Biochemist: Our target is a bacterial very short patch repair endonuclease: MTDVVSSEKRSQMMSGIRSKNTGPEMIVRRELHARGFRYRLHAKELPGKPDLVFPRYRCVVMVHGCFWHGHDCHLFKLPGTRVDFWLAKINRNRQRDIEVREALQAQSWRVLEVWECDLRASKKFGYIPLVDRIENWICAEGT

The starting minibinder is: WNDFFFSEDSLFLVDFMNGAAQMFADGIKEENEKLSDEELLKELKDFLREVGRQQGFSKELIERFLEEN

The predicted pose of the binder on its target:
Amino acid sequence: MTDVVSSEKRSQMMSGIRSKNTGPEMIVRRELHARGFRYRLHAKELPGKPDLVFPRYRCVVMVHGCFWHGHDCHLFKLPGTRVDFWLAKINRNRQRDIEVREALQAQSWRVLEVWECDLRASKKFGYIPLVDRIENWICAEGT
Amino acid sequence: WNDFFFSEDSLFLVDFMNGAAQMFADGIKEENEKLSDEELLKELKDFLREVGRQQGFSKELIERFLEEN
Repeated sequence: MTDVVSSEKRSQMMSGIRSKNTGPEMIVRRELHARGFRYRLHAKELPGKPDLVFPRYRCVVMVHGCFWHGHDCHLFKLPGTRVDFWLAKINRNRQRDIEVREALQAQSWRVLEVWECDLRASKKFGYIPLVDRIENWICAEGT
Repeated sequence: WNDFFFSEDSLFLVDFMNGAAQMFADGIKEENEKLSDEELLKELKDFLREVGRQQGFSKELIERFLEEN
């Protein structure tokens, strides 16, 4: 039996899987743009193709899903099945995050990691407290 | 009617579910599992229900995602 119908649903699900333009990333982009920030996206010439690049401030902002990056918070729990597989995938992501941060810093970029749990907690306040902290962090080195 | 307040919750849900589905698909390929398409879909949905609840998404929101996708 061909997998035509299941394949179309499967392809639809897979096409939404992205390391870029994630839902949390889009929120951060929207809020910072509304505050007058302009940035480059996913610069291919930089280690890790950071989500947001602010050349004026020599910094990057990375928006992380807590599950995918193994963040020590309430959003990270291993699934009950195939635990070794999931742990291996998440640990690989954690190691890559370290390598990317170090590579960016070696090129004199400041790196801010924005976590999904903070975004979700800030939603009830219109994201204002979180975006204020991001803005202050971006601008602090320009004084 | 296009009230999307839960649509920002849906953004977190959809982003998470797409990533989880990819990891599930990668795991199936690596384990060389011999499941029918129907069995795979059922196991995928069961997996997404489990991890979605672990992320704090409501059962209603998860089931709407599964029914629409």

How does it sit?

Structural biologist: The prediction finds no convincing placement for it. Every structure and outcome here is computed, with nothing measured in an assay.

Biochemist: What is the predicted effect on binding of the binder mutations E8D, G19E, Q22K and Q54N?

Structural biologist: Positive, so this becomes the working design. A pose emerges, with binder Asp8 against the target's Ile27, Lys123 and Tyr127, salt-bridging Arg30 and hydrogen-bonding Tyr127. Binder Glu19 meets target Trp68, and binder Asn54 meets target Lys77, while binder Lys22 finds no stable partner. No mutation can be credited individually.

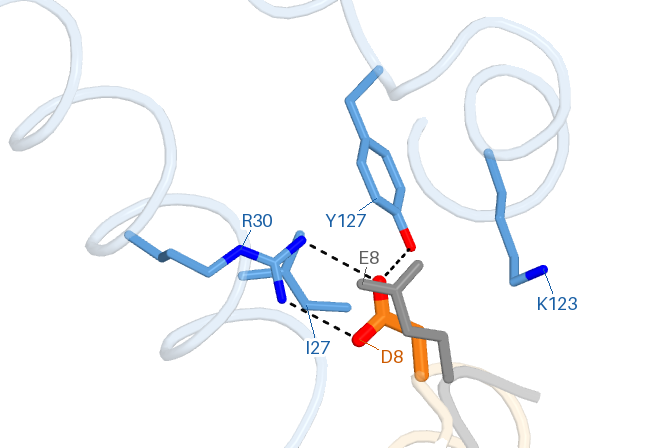
E8D beside target Ile27, Arg30, Lys123 and Tyr127, with the old side chain gray, the new orange and target residues blue. In every panel, a dashed line is a polar contact in that particular model; the text goes by what most predictions agree on, which may be fewer bonds.

Biochemist: How does N18D fare against the working design?

Structural biologist: About equally in the prediction, so we leave it. Neither side chain engages the target consistently, though the pose shifts and binder Asp26 reaches target Phe85.

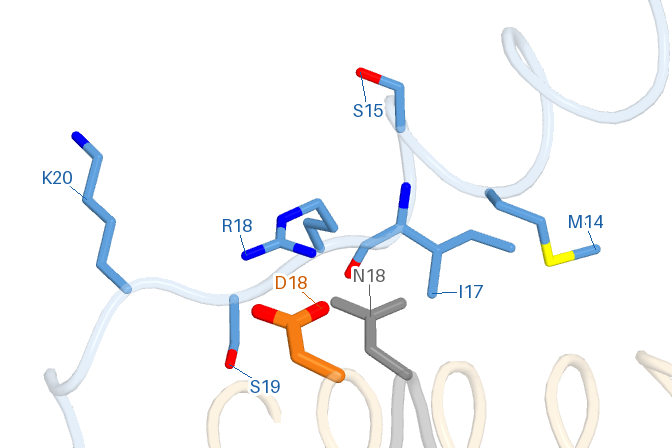
N18D with target Met14, Ile17 and Arg18.

Biochemist: Does E43D retain less predicted affinity?

Structural biologist: No, about the same, and it is not kept. The glutamate only grazes target Arg82, so shortening it probably sacrifices little. As the binder shifts, its Lys22 finds target Ile17 and its Asp9 leaves target Lys123.

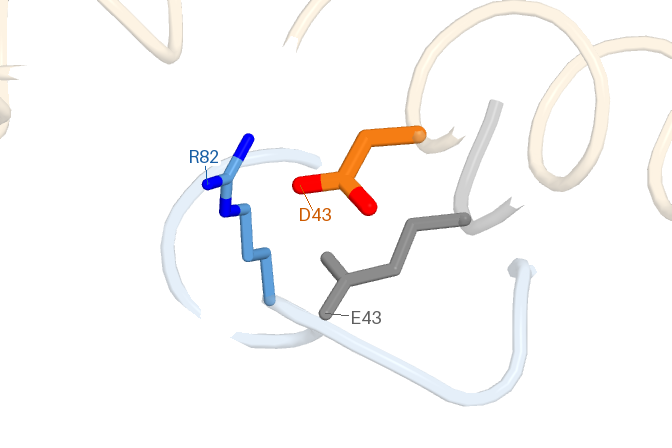
E43D with target Arg82.

Biochemist: Do D8I, E31W and D37W cost us anything?

Structural biologist: Predicted binding holds, without a gain to keep. Binder Ile8 retains only target Lys123, and binder Trp31 trades a salt bridge for packing on target Arg82 and Phe85. Binder Trp37 reaches target Val5 and Met13. New nonpolar contacts may offset the lost polar ones.

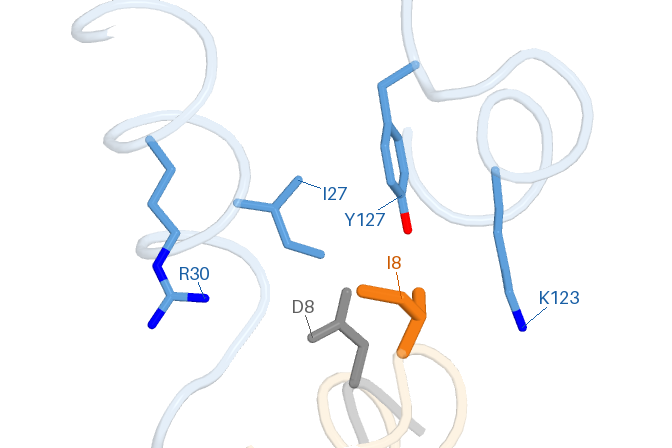
D8I with target Ile27, Arg30, Lys123 and Tyr127.

Biochemist: Which way does predicted binding move with D26E, G27A and I28V?

Structural biologist: Upward, and all are carried forward. In the binder's first helix, the longer Glu26 forms a salt bridge to target Lys89, Ala27 rests on target Phe85, which glycine only brushed, and Val28 meets target Val4. Alanine also suits a helix better than glycine, but the contributions cannot be separated.

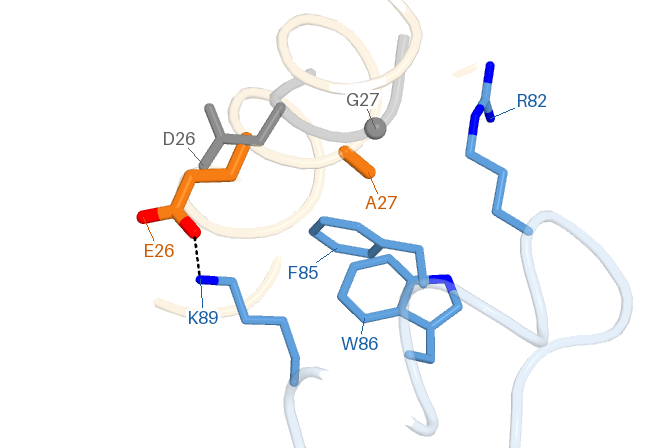
D26E and G27A with target Phe85 and Lys89.

Biochemist: What is the predicted effect of A20R, F24W, E31D and D37L?

Structural biologist: Strongly negative, so we drop them. The binder adopts a different pose, its Arg20 leaving target Trp68 for Phe67, Leu75 and Glu116. Binder Asp31 loses the salt bridge to target Arg82. Binder Trp24 and Leu37 find new partners, but the added bulk at 20 and 24 may not fit the earlier arrangement.

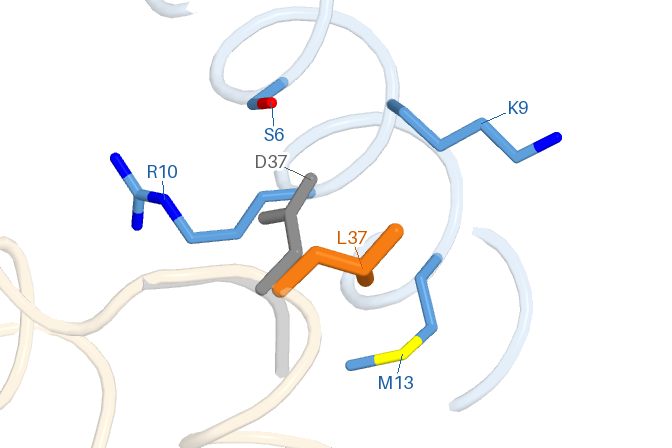
D37L with target Lys9 and Arg10, the old binder overlaid on the new pose.

Biochemist: How do A27S, E30I, D37E and F47W fare?

Structural biologist: Worse in the prediction, and they are set aside. Binder Ser27 and Ile30 still meet target Phe85, the serine adding a hydrogen bond to target Arg82. Binder Trp47 keeps target Pro79 and Trp86, and Glu37 remains peripheral. Binder Leu44 loses target Met13, but the contacts offer no clear explanation.

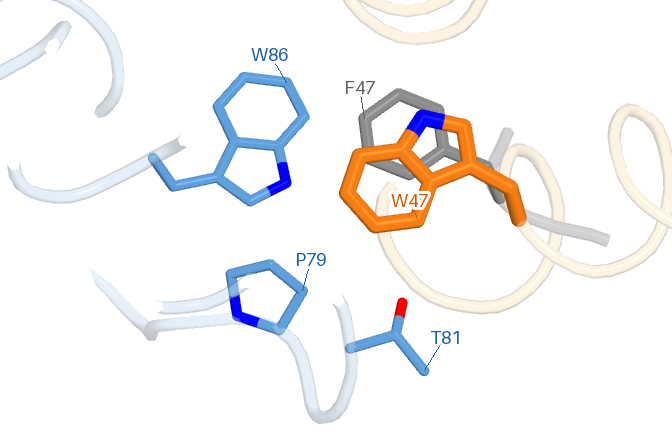
F47W with target Pro79, Thr81 and Trp86.

Biochemist: Does F12I retain less predicted affinity?

Structural biologist: No, it holds more and joins the working design. Isoleucine keeps the target's Pro24, Ile27 and Arg120 while giving up Leu119. The pose shifts, bringing binder Leu11 onto target Gly23 and binder Met23 onto target Phe85. I infer that a smaller, still substantial hydrophobic group lets the helix seat better.

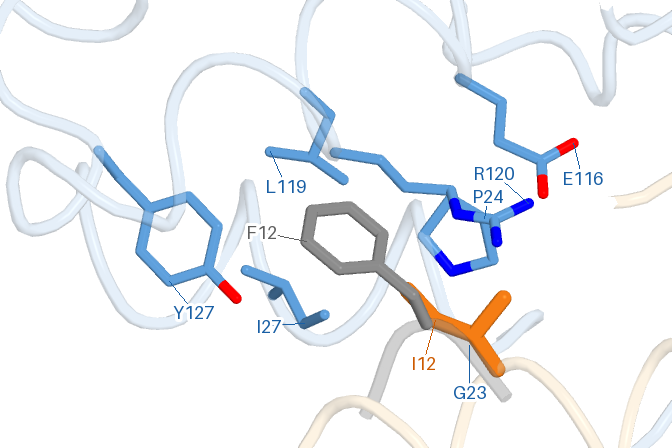
F12I with target Pro24, Ile27, Leu119 and Arg120.

Biochemist: Is there a cost to D9Q, I12A, F24D and Q55E?

Structural biologist: Yes, a large predicted loss, with no reliable pose, so we discard them. In the working design, binder Asp9 pairs with target Lys123, and binder Gln55 hydrogen-bonds to target Leu75 and Arg120. Disturbing these, shrinking binder Ile12 or putting charge at 24, near target Trp86, could each contribute.

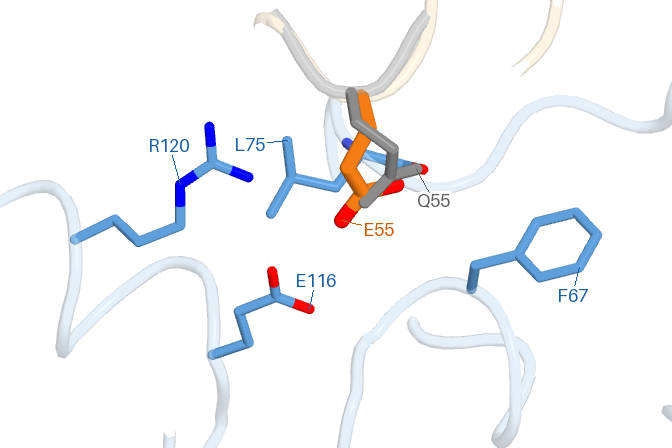
Q55E overlaid on the earlier pose, with target Leu75 and Arg120.

Biochemist: Which direction do E26P, V28P, E50M and Q55N take predicted binding?

Structural biologist: Sharply downward, leaving no credible pose and nothing to keep. Proline lacks the backbone hydrogen a helix needs, so distortion is plausible. The mutations also remove binder Glu26's salt bridge and replace the binder side chains that hydrogen-bond to the target backbone at Gly80 and Leu75.

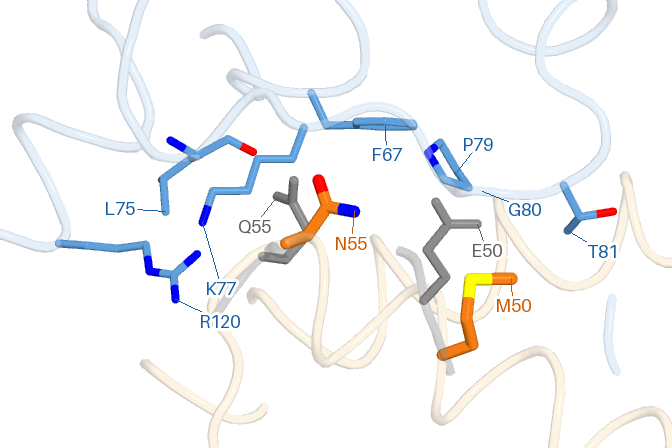
Q55N and E50M with target Leu75, Pro79 and Gly80.

Biochemist: What effect is predicted for L35Y, E50D and N69L?

Structural biologist: A strongly negative one, so they go. Binder Asp50 keeps the hydrogen bond to target Gly80 but loses packing on Pro79, and neither loop mutation engages the target. The binder shifts, its Met23 and Glu30 leaving target Phe85. Glutamate's length may matter at 50, though this step does not isolate it.

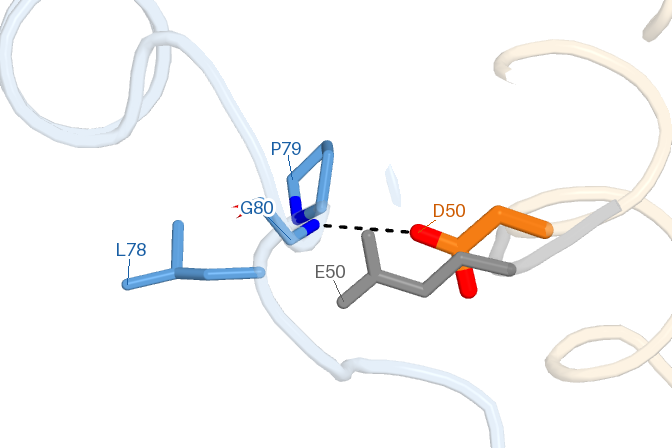
E50D with target Leu78, Pro79 and Gly80.

Biochemist: How does D15S fare?

Structural biologist: About equally by prediction, so the working design stands. Like aspartate, serine lies against target Thr22 and hydrogen-bonds to the backbone of Gly23. A small polar group appears sufficient, without the charge.

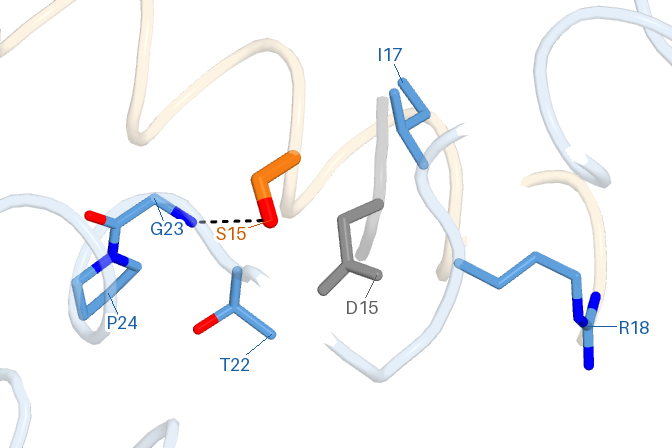
D15S with target Thr22, Gly23 and Pro24.

Biochemist: Does a variant with F6Y, D8M, F16V and V51L retain less predicted affinity?

Structural biologist: Yes, far less, and we reject it. Binder Met8 loses the polar bonds to target Arg30 and Tyr127. Binder Val16 hardly reaches target Trp68, whereas phenylalanine lay against both that ring and Phe67. Binder Leu51 swaps target Pro79 for Phe67, and Tyr6 stays unengaged. Lost aromatic packing is a plausible cause, particularly since an earlier variant tolerated losing Asp8.

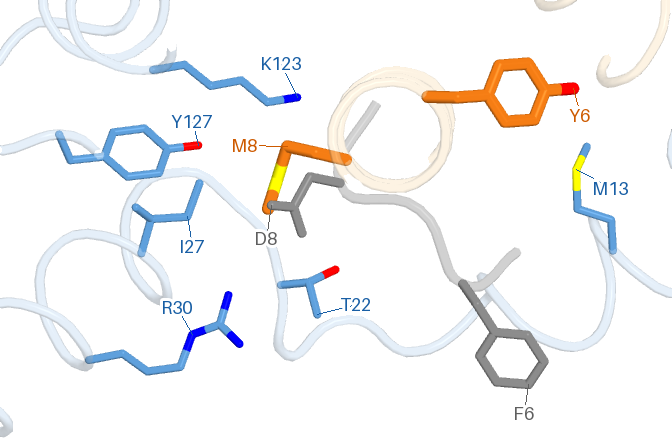
D8M and F6Y with target Arg30 and Tyr127, the old binder overlaid on the new pose.

Biochemist: Do L11M, D15S and K34E cost anything?

Structural biologist: No, predicted binding holds, but they are not adopted. Binder Met11 contacts target Met26 and Ile27 instead of Gly23, perhaps an even exchange. Binder Ser15 again keeps its hydrogen bond, and Glu34, like the lysine, has no lasting target contact.

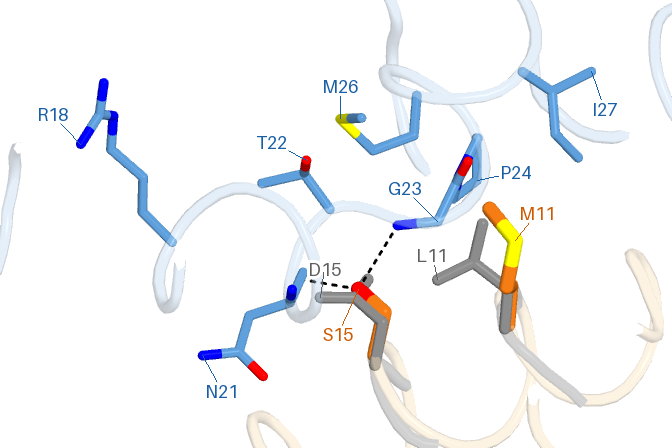
D15S and L11M with target Thr22, Gly23, Met26 and Ile27.

Biochemist: Where does predicted binding go with L11V, V28L, E43D and V51Y?

Structural biologist: Steeply down, with no dependable pose, so we move on without them. Tyrosine may crowd target Pro79, where binder Val51 fits. Binder Leu11's contact with target Gly23 is also at stake, as is the salt bridge binder Glu43 now makes with target Arg82. The culprit is unresolved.

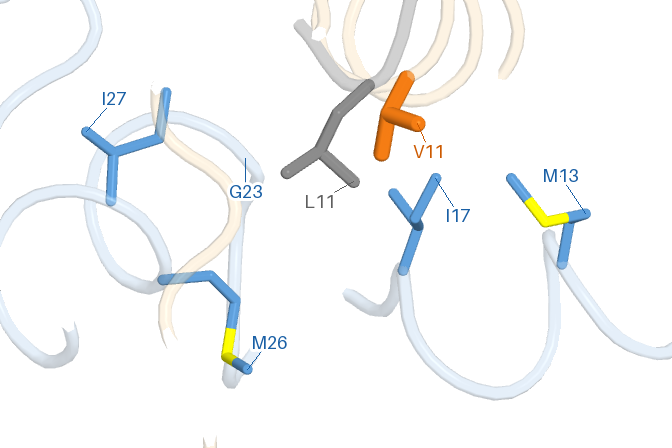
L11V overlaid on the earlier pose, with target Gly23, Met26 and Ile27.

Biochemist: What is the predicted effect of W1Y, D8E, E26D and F47L?

Structural biologist: Negative, so none stays. Binder Glu8 keeps its polar bonds but loses target Ile27, and binder Asp26 no longer pairs with target Lys89. Binder Leu47 keeps the phenylalanine's partners, while Tyr1 has none. The first helix also sheds contacts as it shifts, suggesting that reach matters even when charge is conserved.

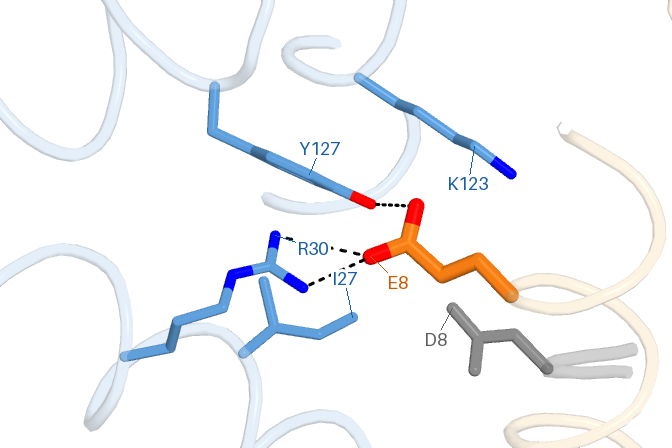
D8E with target Ile27, Arg30 and Tyr127.

Biochemist: How do D8A, M23L, E31M and F65M fare?

Structural biologist: Far worse in the prediction, which cannot place the binder reliably, so they are dropped. The acids that pair with target Arg30 and Arg82 disappear together. Branched leucine may also fit poorly where binder Met23 sits among target Trp68, Phe85, Trp86 and Lys89. Binder Phe65 has no target partner to lose.

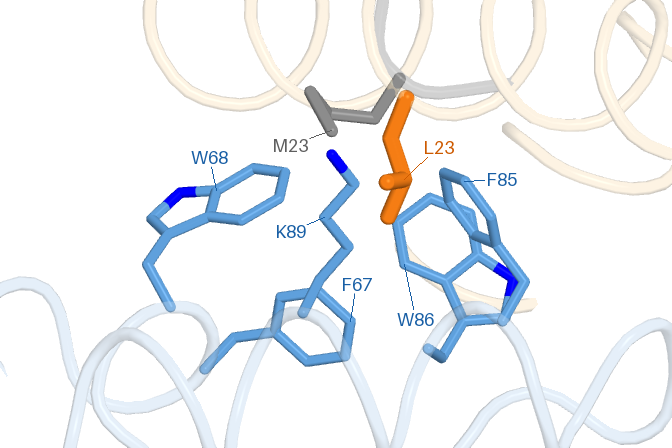
M23L overlaid on the earlier pose, with target Trp68, Phe85, Trp86 and Lys89.

Biochemist: Does combining D15S, N18S, M23S and L40F leave less predicted affinity?

Structural biologist: No, more, making this the working design. Binder Ser23 keeps the methionine's partners except target Phe85, and binder Phe40 gains target Val5. Binder Phe24 settles against target Arg82, although binder Glu31 loses its salt bridge there. D15S alone is neutral and binder Ser18 is unengaged, so I suspect 23 or 40, without proof for either.

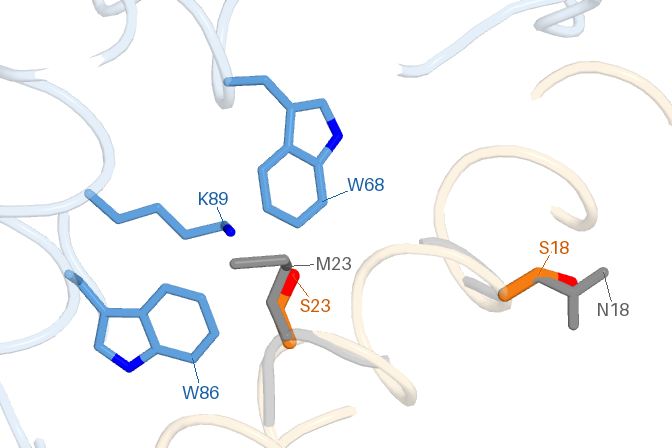
M23S and N18S with target Trp68, Trp86 and Lys89, the old binder overlaid on the new pose.

Biochemist: Do K29R, E31D, D37E and L44F cost us anything?

Structural biologist: No, predicted binding is about unchanged, and the working design stays. Binder Asp31 salt-bridges target Arg82 while binder Phe24 loses that residue, possibly balancing out. The other new side chains make no persistent target contact.

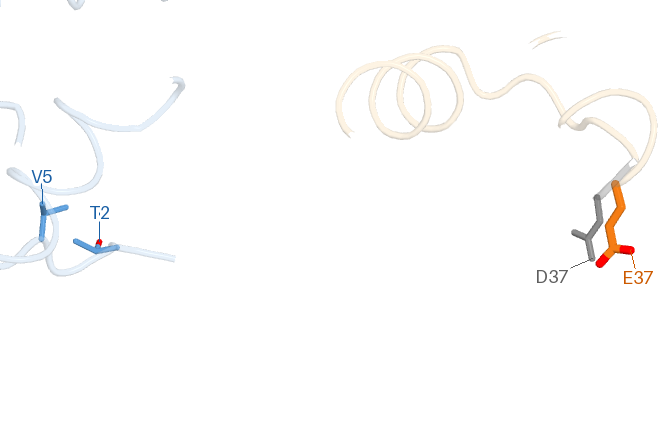
D37E with target Thr2 and Val5.

Biochemist: Which design is best overall?

Structural biologist: It carries E8D, F12I, D15S, N18S, G19E, Q22K, M23S, D26E, G27A, I28V, L40F and Q54N, and is predicted to bind far better than the start, with a confident interface: WNDFFFSDDSLILVSFMSEAAKSFAEAVKEENEKLSDEEFLKELKDFLREVGRNQGFSKELIERFLEEN

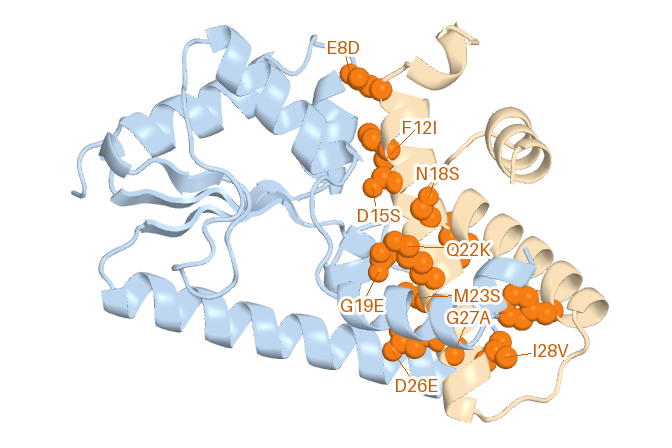
The final complex, target pale blue and binder pale orange, with side chains that differ from the start as orange spheres.

Biochemist: What does this target want from a binder?

Structural biologist: The predictions favor a long helix with well-sized hydrophobic groups. Binder Ile12 against target Pro24, Ile27 and Arg120 is the only gain traced to a single mutation. Binder Phe16 lies on target Phe67 and Trp68, and small binder residues, Ala20, Ser23 and Ala27, face target Trp68, Trp86 and Phe85. Position 15 takes a small polar side chain for the target's Gly23 backbone.

They also favor acids that reach the target's basic residues: Asp8 for Arg30, Asp9 for Lys123, Glu26 for Lys89, and Glu33 and Glu43 for Arg82. On the binder's second helix, Phe47, Glu50 and Val51 surround target Pro79, while Glu50 and Gln55 hydrogen-bond to that loop's backbone.

The changes to avoid are helix prolines, shrinking binder Phe16, shortening Glu26, Glu50 or Gln55, and adding bulk at 20 or 51. Those cautions are inferences, since each comes from mutations made together.